Designing a minibinder against an Enterococcaceae sensor histidine kinase

The target is a sensor histidine kinase from Enterococcaceae; the sequence may be one domain of it.

Target sequence: MDTNTFIHKVLDSFQLLAEEQEKQLIFKENKSFNADIDVVKLHQVLLILLDNAFKYTKTGDSINVTSSLTNKKQWEVSIKNFEPHINEDKLNHIFTKFYREDDSRNKETGGNGLGLSIAKQIVEEHGGNIQAKNLTPVGVSFTFRLPLMHVKKPKH

Starting binder sequence: MDKDIKRYISLLEIFAEAIKKLINTPDDEESKKEKEQIIFYLIYLMELIIRILKRILRKLEKQ

Computed backbone of the complex, before any changes:
Amino acid sequence: MDTNTFIHKVLDSFQLLAEEQEKQLIFKENKSFNADIDVVKLHQVLLILLDNAFKYTKTGDSINVTSSLTNKKQWEVSIKNFEPHINEDKLNHIFTKFYREDDSRNKETGGNGLGLSIAKQIVEEHGGNIQAKNLTPVGVSFTFRLPLMHVKKPKH
Amino acid sequence: MDKDIKRYISLLEIFAEAIKKLINTPDDEESKKEKEQIIFYLIYLMELIIRILKRILRKLEKQ
């Protein structure tokens, strides 16, 4: 599947939510490529990350999505918004506390199943990695990367 | 075709694939969390589908 087409399909579903909440959902396109995508699982990853971004983005602010191929031949998808910085100690553990329903992010994103640890599990099952970073001067980014050895070139 | 109708059909197709994954996920303790994840994902997809349908209905009522 074409990577930009996949991202557009996911984001189109969230454009209605963006309009209703008076937020801007922006996709900065880069060169697309074909990948053998598990559509359900990667849609689930993006849904978790976008749901999180919408919860912490204020009215009038934007959510910025990028999709690109890194120089190491990895598909990189990044979601950035203007939210307060995450405590640095929590940032290092934001994905690793799956068993702790008291974590505010896991609790707010549905400690019953739609937590950030679930997104990490799915990404790692596809041979990738996910991370969160504080942005200067404000904001947070959530980024996942999938290696091309698990992303097939088009054959058919 | 109306963009909202295309979005509705696309969400229904993903919803159907997610149901197929749920049915094909084993009933064992190892898979229990995966099944819960798919169920919450289906609930969220349903909410998006309902929002799209309400918007389509409002457009039809104004015609």
């Amino acid at each position: 599947m074409d990577t930009n087409t996949f991202i557009h399909k996911v984001l189109d579903s969230f454009q209605l939510l963006a309009e209703e909440q008076e937020k801007q959902l922006i996709f900065k396109e880069n060169k697309s490529f074909n990948a053998d995508i598990d559509v359900v699982k990667l849609h689930q990853v993006l849904l978790i990350l976008l749901d999180n971004a919408f919860k912490y983005t204020k009215t009038g602010d934007s959510i910025n999505v990028t999709s690109s191929l890194t120089n190491k031949k990895q598909w990189e998808v990044s979601i950035k918004n203007f939210e307060p910085h995450i405590n640095e100690d929590k940032l290092n553990h934001i994905f690793t506390k799956f068993y702790r329903e008291d974590d505010s992010r896991n609790k707010e994103t549905g400690g019953n199943g739609l937590g950030l640890s679930i997104a990490k599990q799915i990404v790692e099952e596809h041979g990738g990695n996910i991370q969160a970073k504080n942005l200067t001067p404000v904001g947070v980014s959530f980024t996942f990367r999938l290696p091309l050895m698990h992303v097939k070139k088009p054959k058919h | 075709m109306d963009k909202d109708i295309k979005r509705y059909i696309s969400l229904l197709e993903i919803f159907a694939e997610a149901i197929k994954k749920l049915i094909n996920t084993p009933d064992d303790e190892e898979s229990k969390k995966e099944k819960e994840q798919i169920i919450f994902y289906l609930i969220y997809l349903m909410e998006l589908i309902i929002r799209i349908l309400k918007r389509i209905l409002r457009k039809l009522e104004k015609q």

Every structure here is a model, and every effect on binding rests on a computed score of the interface, not on a laboratory measurement.

Step 1. Flagging F40->L: predicted binding was probably indistinguishable from the incumbent, here the starting design. F40 sat on the binder's second helix, against the target's N112. Leucine kept only a marginal contact there. Both side chains are hydrophobic and N112 is polar, so little was probably at stake in that contact. The incumbent stayed unchanged.

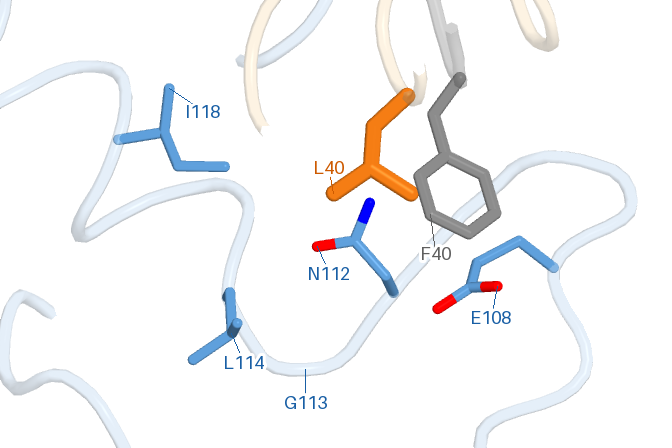
In this close-up of F40->L, the old side chain is gray, the new one orange, and the target's residues, including N112 and L114, blue. Each close-up shows one of several predicted models, with close polar atoms joined by dashes; a bond that most other predictions lack is treated as absent in the text.

Step 2. Binding was evaluated for L45->F, which was predicted to hurt it. L45, on helix 2, rested against the target's L47, one hydrophobic side chain on another. The model could not place the phenylalanine variant reliably, so no new contacts can be read. Phenylalanine is also hydrophobic but bulkier, and a poor fit beside L47 is a plausible reason. The substitution was dropped.

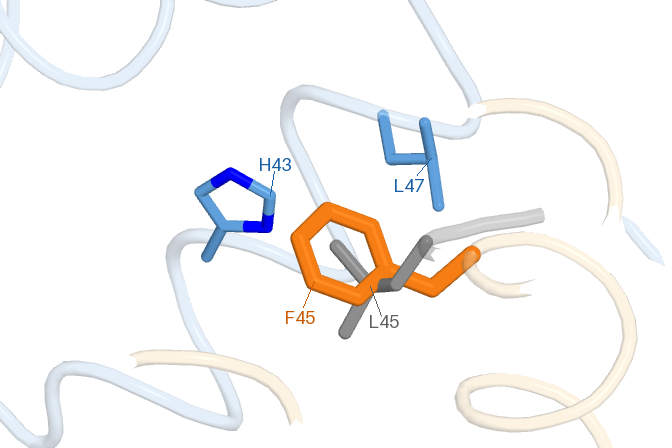
Close-up of L45->F with the target's H43 and L47.

Step 3. It was through A18->Q and R51->E that the binder was modified, and its predicted affinity for the target fell. A18, on helix 1, had only brushed the target's V40. R51, on helix 2, lay against L16 and L17 and formed a salt bridge with the target's E20. The variant had no dependable pose. Glutamate would set a negative charge near E20's own, a likely penalty, but the pair was not separated. Neither substitution was kept.

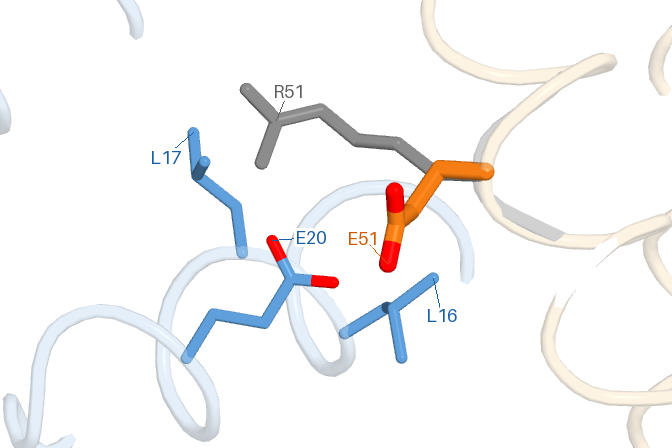
Close-up of R51->E, laid onto the earlier design's pose, with the target's L16, L17 and E20.

Step 4. Y41->I in the binder, when compared with the incumbent, produced looser predicted binding. Y41, on helix 2, lay against the target's V40, H43, Q44 and L47, and its side chain hydrogen-bonded to H43 and to the backbone of V40. The isoleucine variant had no reliable pose. Isoleucine has neither an aromatic ring nor a hydroxyl, and losing one or both probably mattered; this step could not say which. Y41 stayed.

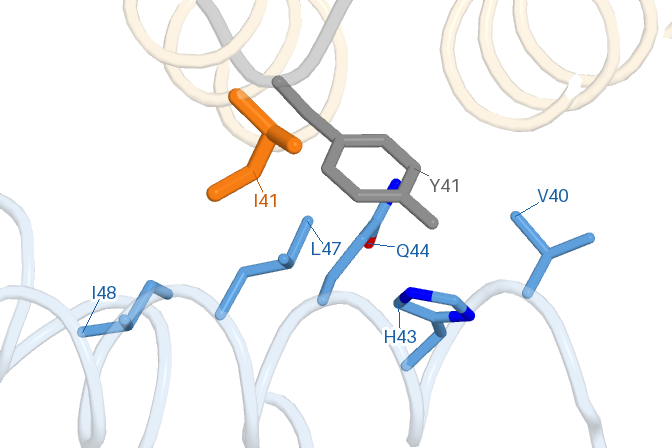
Close-up of Y41->I with the target's V40, H43, Q44, L47 and I48.

Step 5. Flagging F40->Q with Y41->I: the pair was predicted to be probably looser than the incumbent. It joined a polar side chain near the target's N112 to the isoleucine of step 4. Again the model offered no pose worth interpreting. Since Y41->I had already been predicted to weaken binding alone, it may account for this result too, which leaves the effect of F40->Q unknown. Both were set aside.

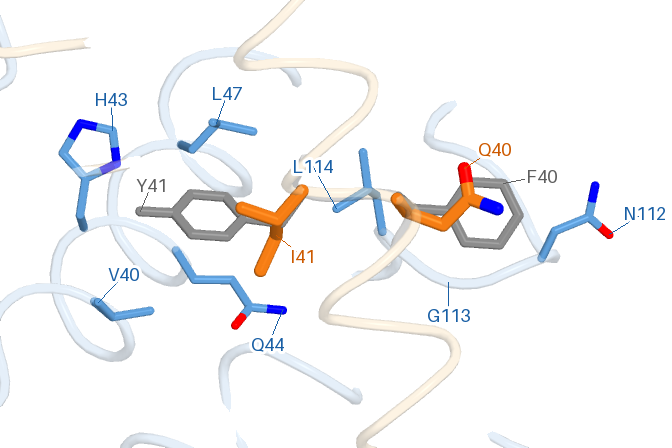
Close-up of F40->Q and Y41->I, laid onto the earlier design's pose, with target residues including H43, L47 and N112.

Step 6. Binding was evaluated for Y41->F, which was predicted neither to help nor to hurt it. Phenylalanine kept the contacts with the target's V40, H43, Q44 and L47 but lost both side-chain hydrogen bonds. Set beside step 4, this suggests that the aromatic ring mattered more here than the hydroxyl. The incumbent kept its tyrosine.

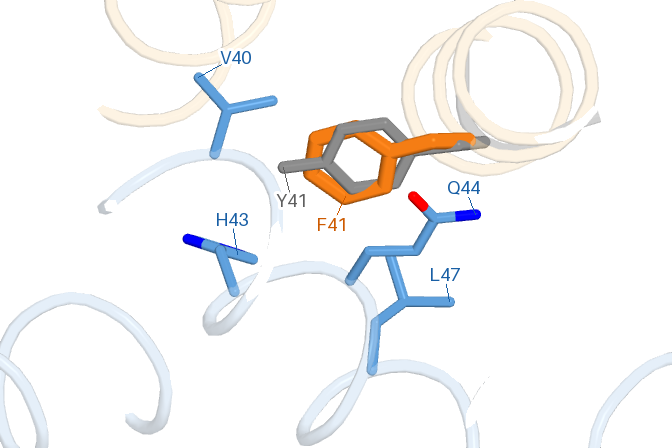
Close-up of Y41->F with the target's V40, H43, Q44 and L47.

Step 7. It was through E17->Q and L45->F that the binder was modified, and its predicted affinity fell. E17, on helix 1, had only a slight contact with the target's V40, and glutamine removed its negative charge. L45->F was the substitution already predicted to weaken binding in step 2, so its bulk beside L47 is again a reasonable suspect. With no trustworthy pose, the contribution of E17->Q stayed open. Neither was carried forward.

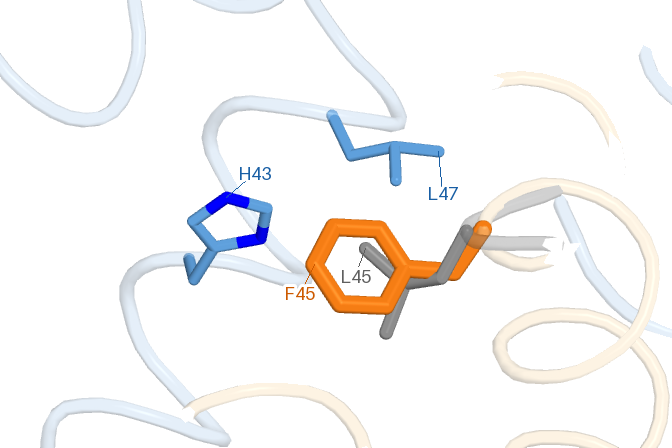
Close-up of L45->F, laid onto the earlier design's pose, with the target's H43 and L47.

Step 8. R7->F, A18->F and Q37->K in the binder, when compared with the incumbent, produced looser predicted binding. On helix 1, R7 lay against the target's D12 and A18 lightly met V40. On helix 2, Q37 touched I118, and its backbone hydrogen-bonded to Q44. The variant could not be placed with confidence. R7->F took a positive charge away from the acidic D12, which may have contributed, but three changes at once assign no blame. All were dropped.

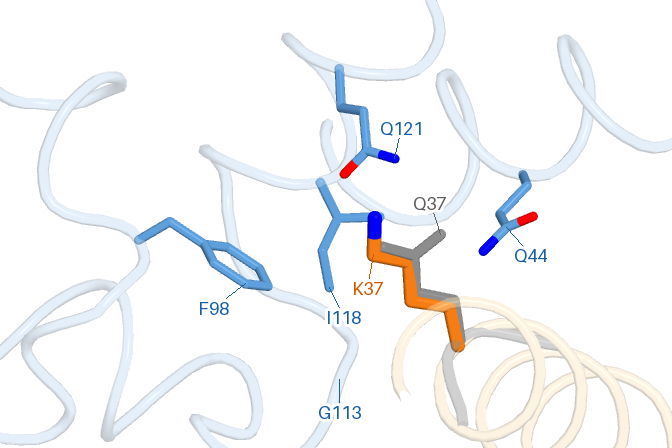
Close-up of Q37->K, laid onto the earlier design's pose, with target residues including Q44, I118 and Q121.

Step 9. Flagging I14->T, Y41->N and L48->Q: the trio was predicted to be probably looser than the incumbent. I14, on helix 1, sat against the target's H43; Y41 held its aromatic place on helix 2; L48, also on helix 2, made a faint contact with S13. No usable pose came back. All three changes put polar side chains where hydrophobic or aromatic ones had been, a likely weakness, though their shares cannot be told apart. The incumbent stood.

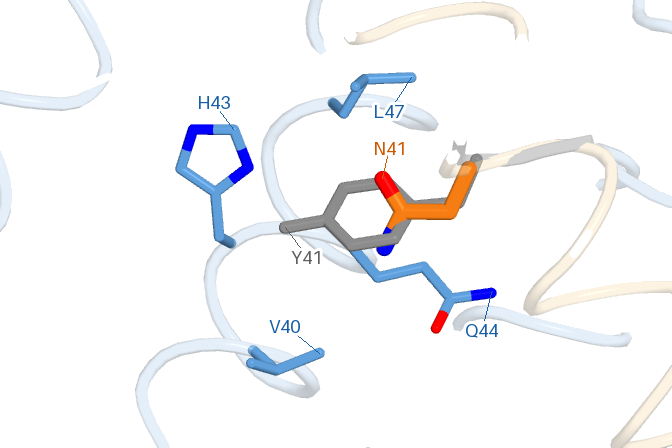
Close-up of Y41->N, laid onto the earlier design's pose, with the target's V40, H43, Q44 and L47.

Step 10. Binding was evaluated for Y8->F, D28->N and F40->D, which together were predicted neither to help nor to hurt it. Y8, on helix 1, and D28, in the loop, had no steady contact with the target before or after. At position 40, aspartate gave up N112 and only grazed L114. As in step 1, the contact with N112 seemed expendable. None of the three was adopted.

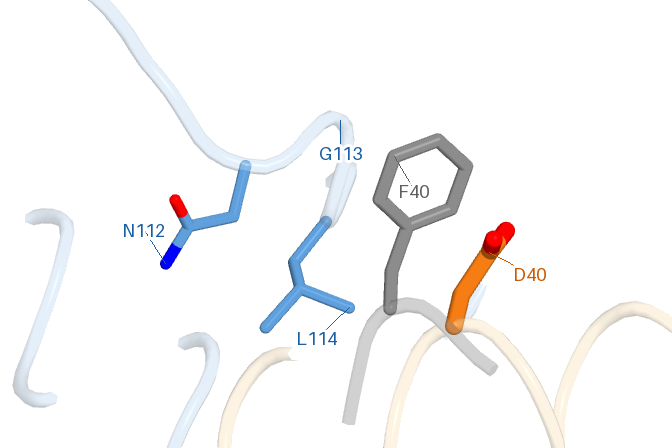
Close-up of F40->D with the target's N112, G113 and L114.

Step 11. It was through S10->Y and I14->Y that the binder was modified, and its predicted affinity for the target rose. Both positions are on helix 1. S10 had scarcely met the target's K9, whereas Y10 lay against K9 and V10. Y14 kept I14's contact with H43 and added V40. Elsewhere, R7 gained a salt bridge with D12 and R55 one with E20, while L11 lost S13. The larger aromatic side chains probably covered more of the target, though the two were not tested apart. Both joined the incumbent.

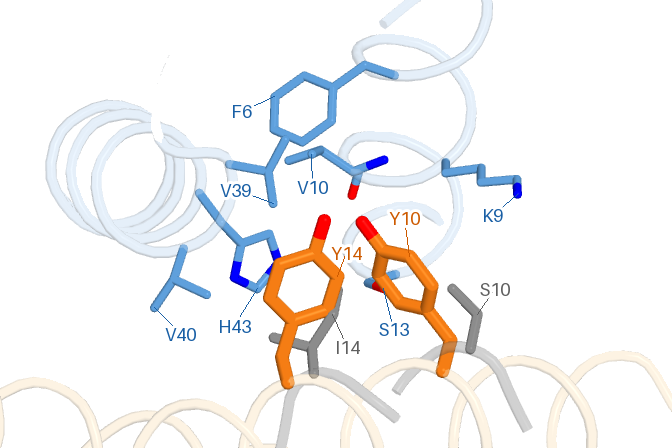
Close-up of S10->Y and I14->Y with target residues including K9, V10, V40 and H43.

Step 12. K21->R in the binder, when compared with the incumbent, produced much tighter predicted binding. This residue is on helix 1, and both versions formed a salt bridge with the target's D38 and lay against V40. The one listed change elsewhere, the binder's E34 coming near the like-charged E125, would not be expected to help. The contacts therefore do not explain so large a gain. K21->R was carried forward.

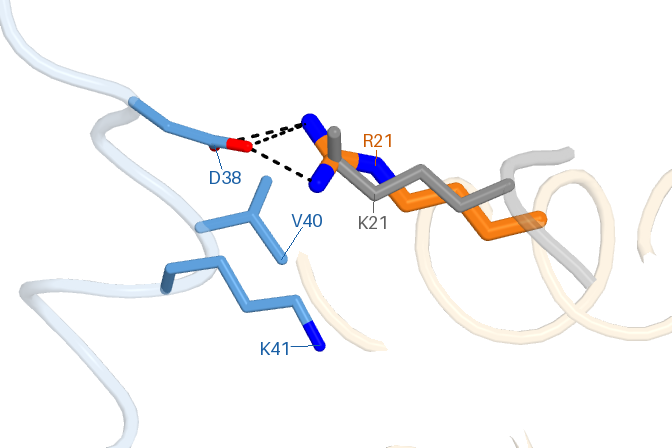
Close-up of K21->R with the target's D38, V40 and K41.

Step 13. Flagging Q37->N with R51->M: the pair was predicted to be probably much looser than the incumbent. By now Q37 hydrogen-bonded to the target's K41, Q121 and E125 and touched I118 and I122. N37 kept Q121, I118 and the backbone bond to Q44, but lost the rest. M51 still covered L16 and L17 without the salt bridge to E20. The binder's E36 also lost its salt bridge with K97. Asparagine's shorter reach and methionine's lack of charge may both have cost binding. The pair was rejected.

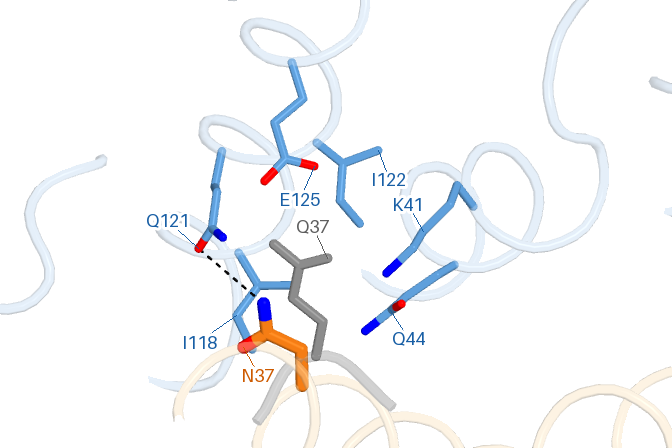
Close-up of Q37->N with target residues including K41, Q44, Q121 and E125.

Step 14. Binding was evaluated for K3->R, Y8->F and Y44->Q, which together were predicted to help it. On helix 1, position 3 went from no steady contact to a salt bridge with the target's D12, while position 8 still touched nothing steadily. On helix 2, Y44 had lain against L47 and I48, and Q44 kept only L47. The new pairing of opposite charges is a plausible source of the gain, but the trio was not split. All three entered the incumbent.

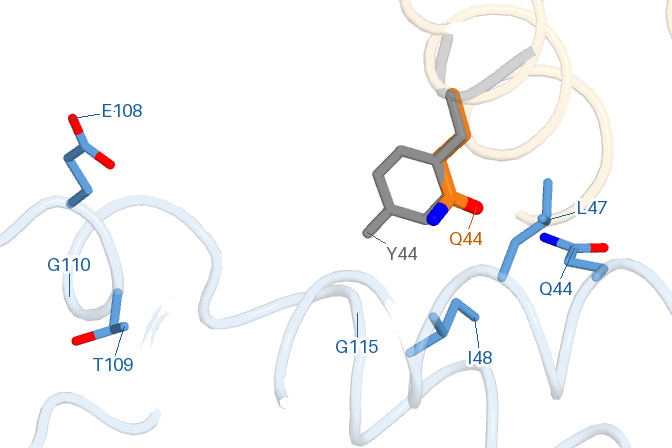
Close-up of Y44->Q with target residues including L47, I48 and G115.

Step 15. It was through Y41->F and R51->Q that the binder was modified, and its predicted affinity fell. F41 kept its four target neighbors but lost the hydrogen bond to H43. Q51 kept L17 and lost both L16 and the salt bridge with E20. Small gains, Y10 against H43 and L48 against L17, did not make up for this. Because Y41->F alone had looked neutral in step 6, the lost charge at position 51 is the likelier cause, though the incumbent had changed since. Both were discarded.

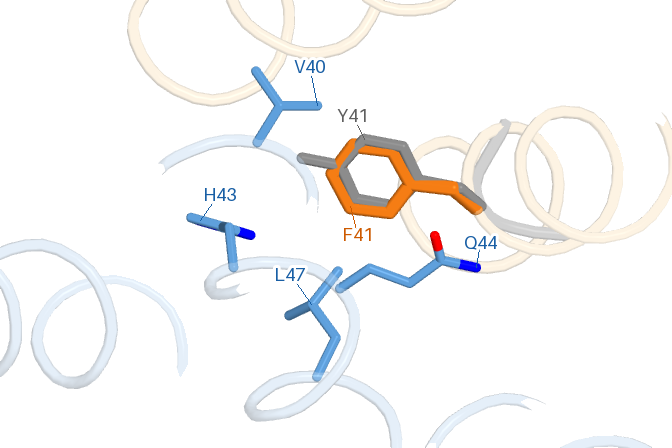
Close-up of Y41->F with the target's V40, H43, Q44 and L47.

Step 16. Y10->A, L11->Y and E30->D in the binder, when compared with the incumbent, produced looser predicted binding. A10 lost Y10's contact with the target's K9. Y11 kept S13, adding a hydrogen bond to it and a contact with H43. Position 30, on helix 2, touched nothing steadily either way. Meanwhile Y14 lost V40, L45 lost L47 and L48 lost F14. Alanine is probably too small to replace tyrosine at position 10, but the changes came together. None was kept.

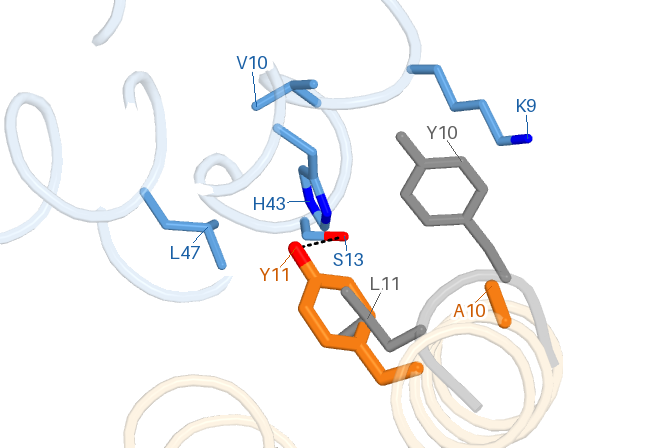
Close-up of Y10->A and L11->Y with target residues including K9, S13 and H43.

Step 17. Flagging Y10->M, S31->Y and F40->W: the trio was predicted to be probably looser than the incumbent. M10 had only weak contact with the target's K9 and S13, and Y31, on helix 2, just reached K155. W40 kept all of F40's neighbors in the incumbent: I48, L114, G115 and I118. L11 lost S13. Methionine lacks tyrosine's aromatic ring, which may have mattered, but the contacts do not settle it. The incumbent was unchanged.

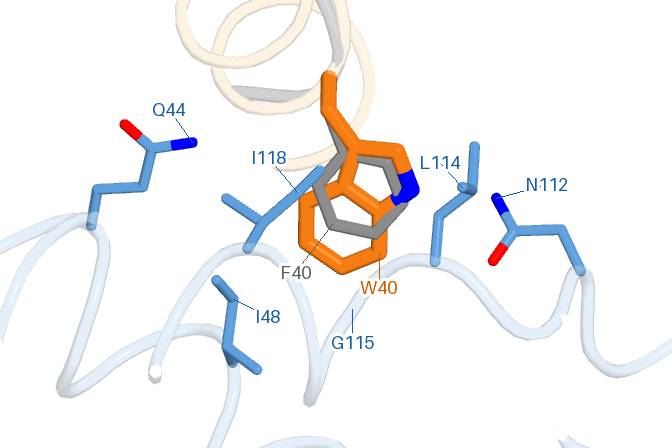
Close-up of F40->W with target residues including I48, L114 and I118.

The overall best was therefore the design from step 14, which carries K3->R, Y8->F, S10->Y, I14->Y, K21->R and Y44->Q and was predicted to bind far more tightly than the start.

Final binder sequence: MDRDIKRFIYLLEYFAEAIKRLINTPDDEESKKEKEQIIFYLIQLMELIIRILKRILRKLEKQ

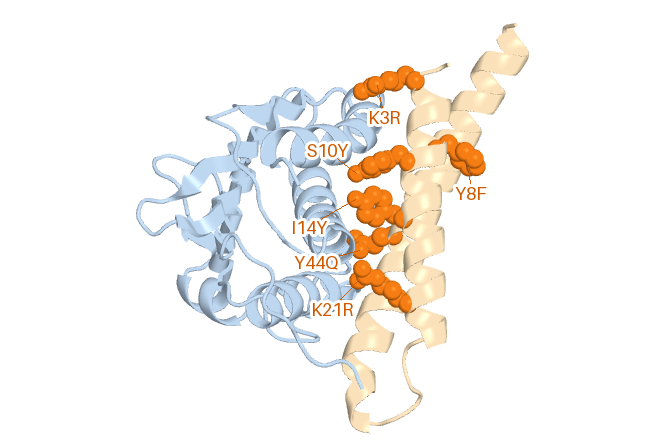
The whole final complex, with the target pale blue, the binder pale orange, and the side chains that differ from the start shown as orange spheres.

What this target wants from a binder

On helix 1, the predictions favor positive charge facing the target's acidic residues: arginine at 3 and 7 near D12, and at 21 near D38. Only the last was tested alone, and there arginine was strongly preferred to lysine for reasons the contacts do not show. They also favor tyrosine at 10 and 14, near K9, V40 and H43, although those two arrived together.

On helix 2, position 41 wants an aromatic ring against V40, H43, Q44 and L47; its hydroxyl looked dispensable in the starting design. Position 45 wants leucine beside L47, not the bulkier phenylalanine. Glutamine at 37 and arginine at 51 appear valuable, the latter near L16, L17 and E20, but every replacement at either came with other changes. Position 40 tolerated leucine, and aspartate in company, early on; its later contacts with I48, L114 and I118 leave its present needs uncertain.

What the predictions advise against is isoleucine at 41 and phenylalanine at 45. More tentatively, they caution against removing or reversing the positive charge at 51, and against shrinking the tyrosine at 10.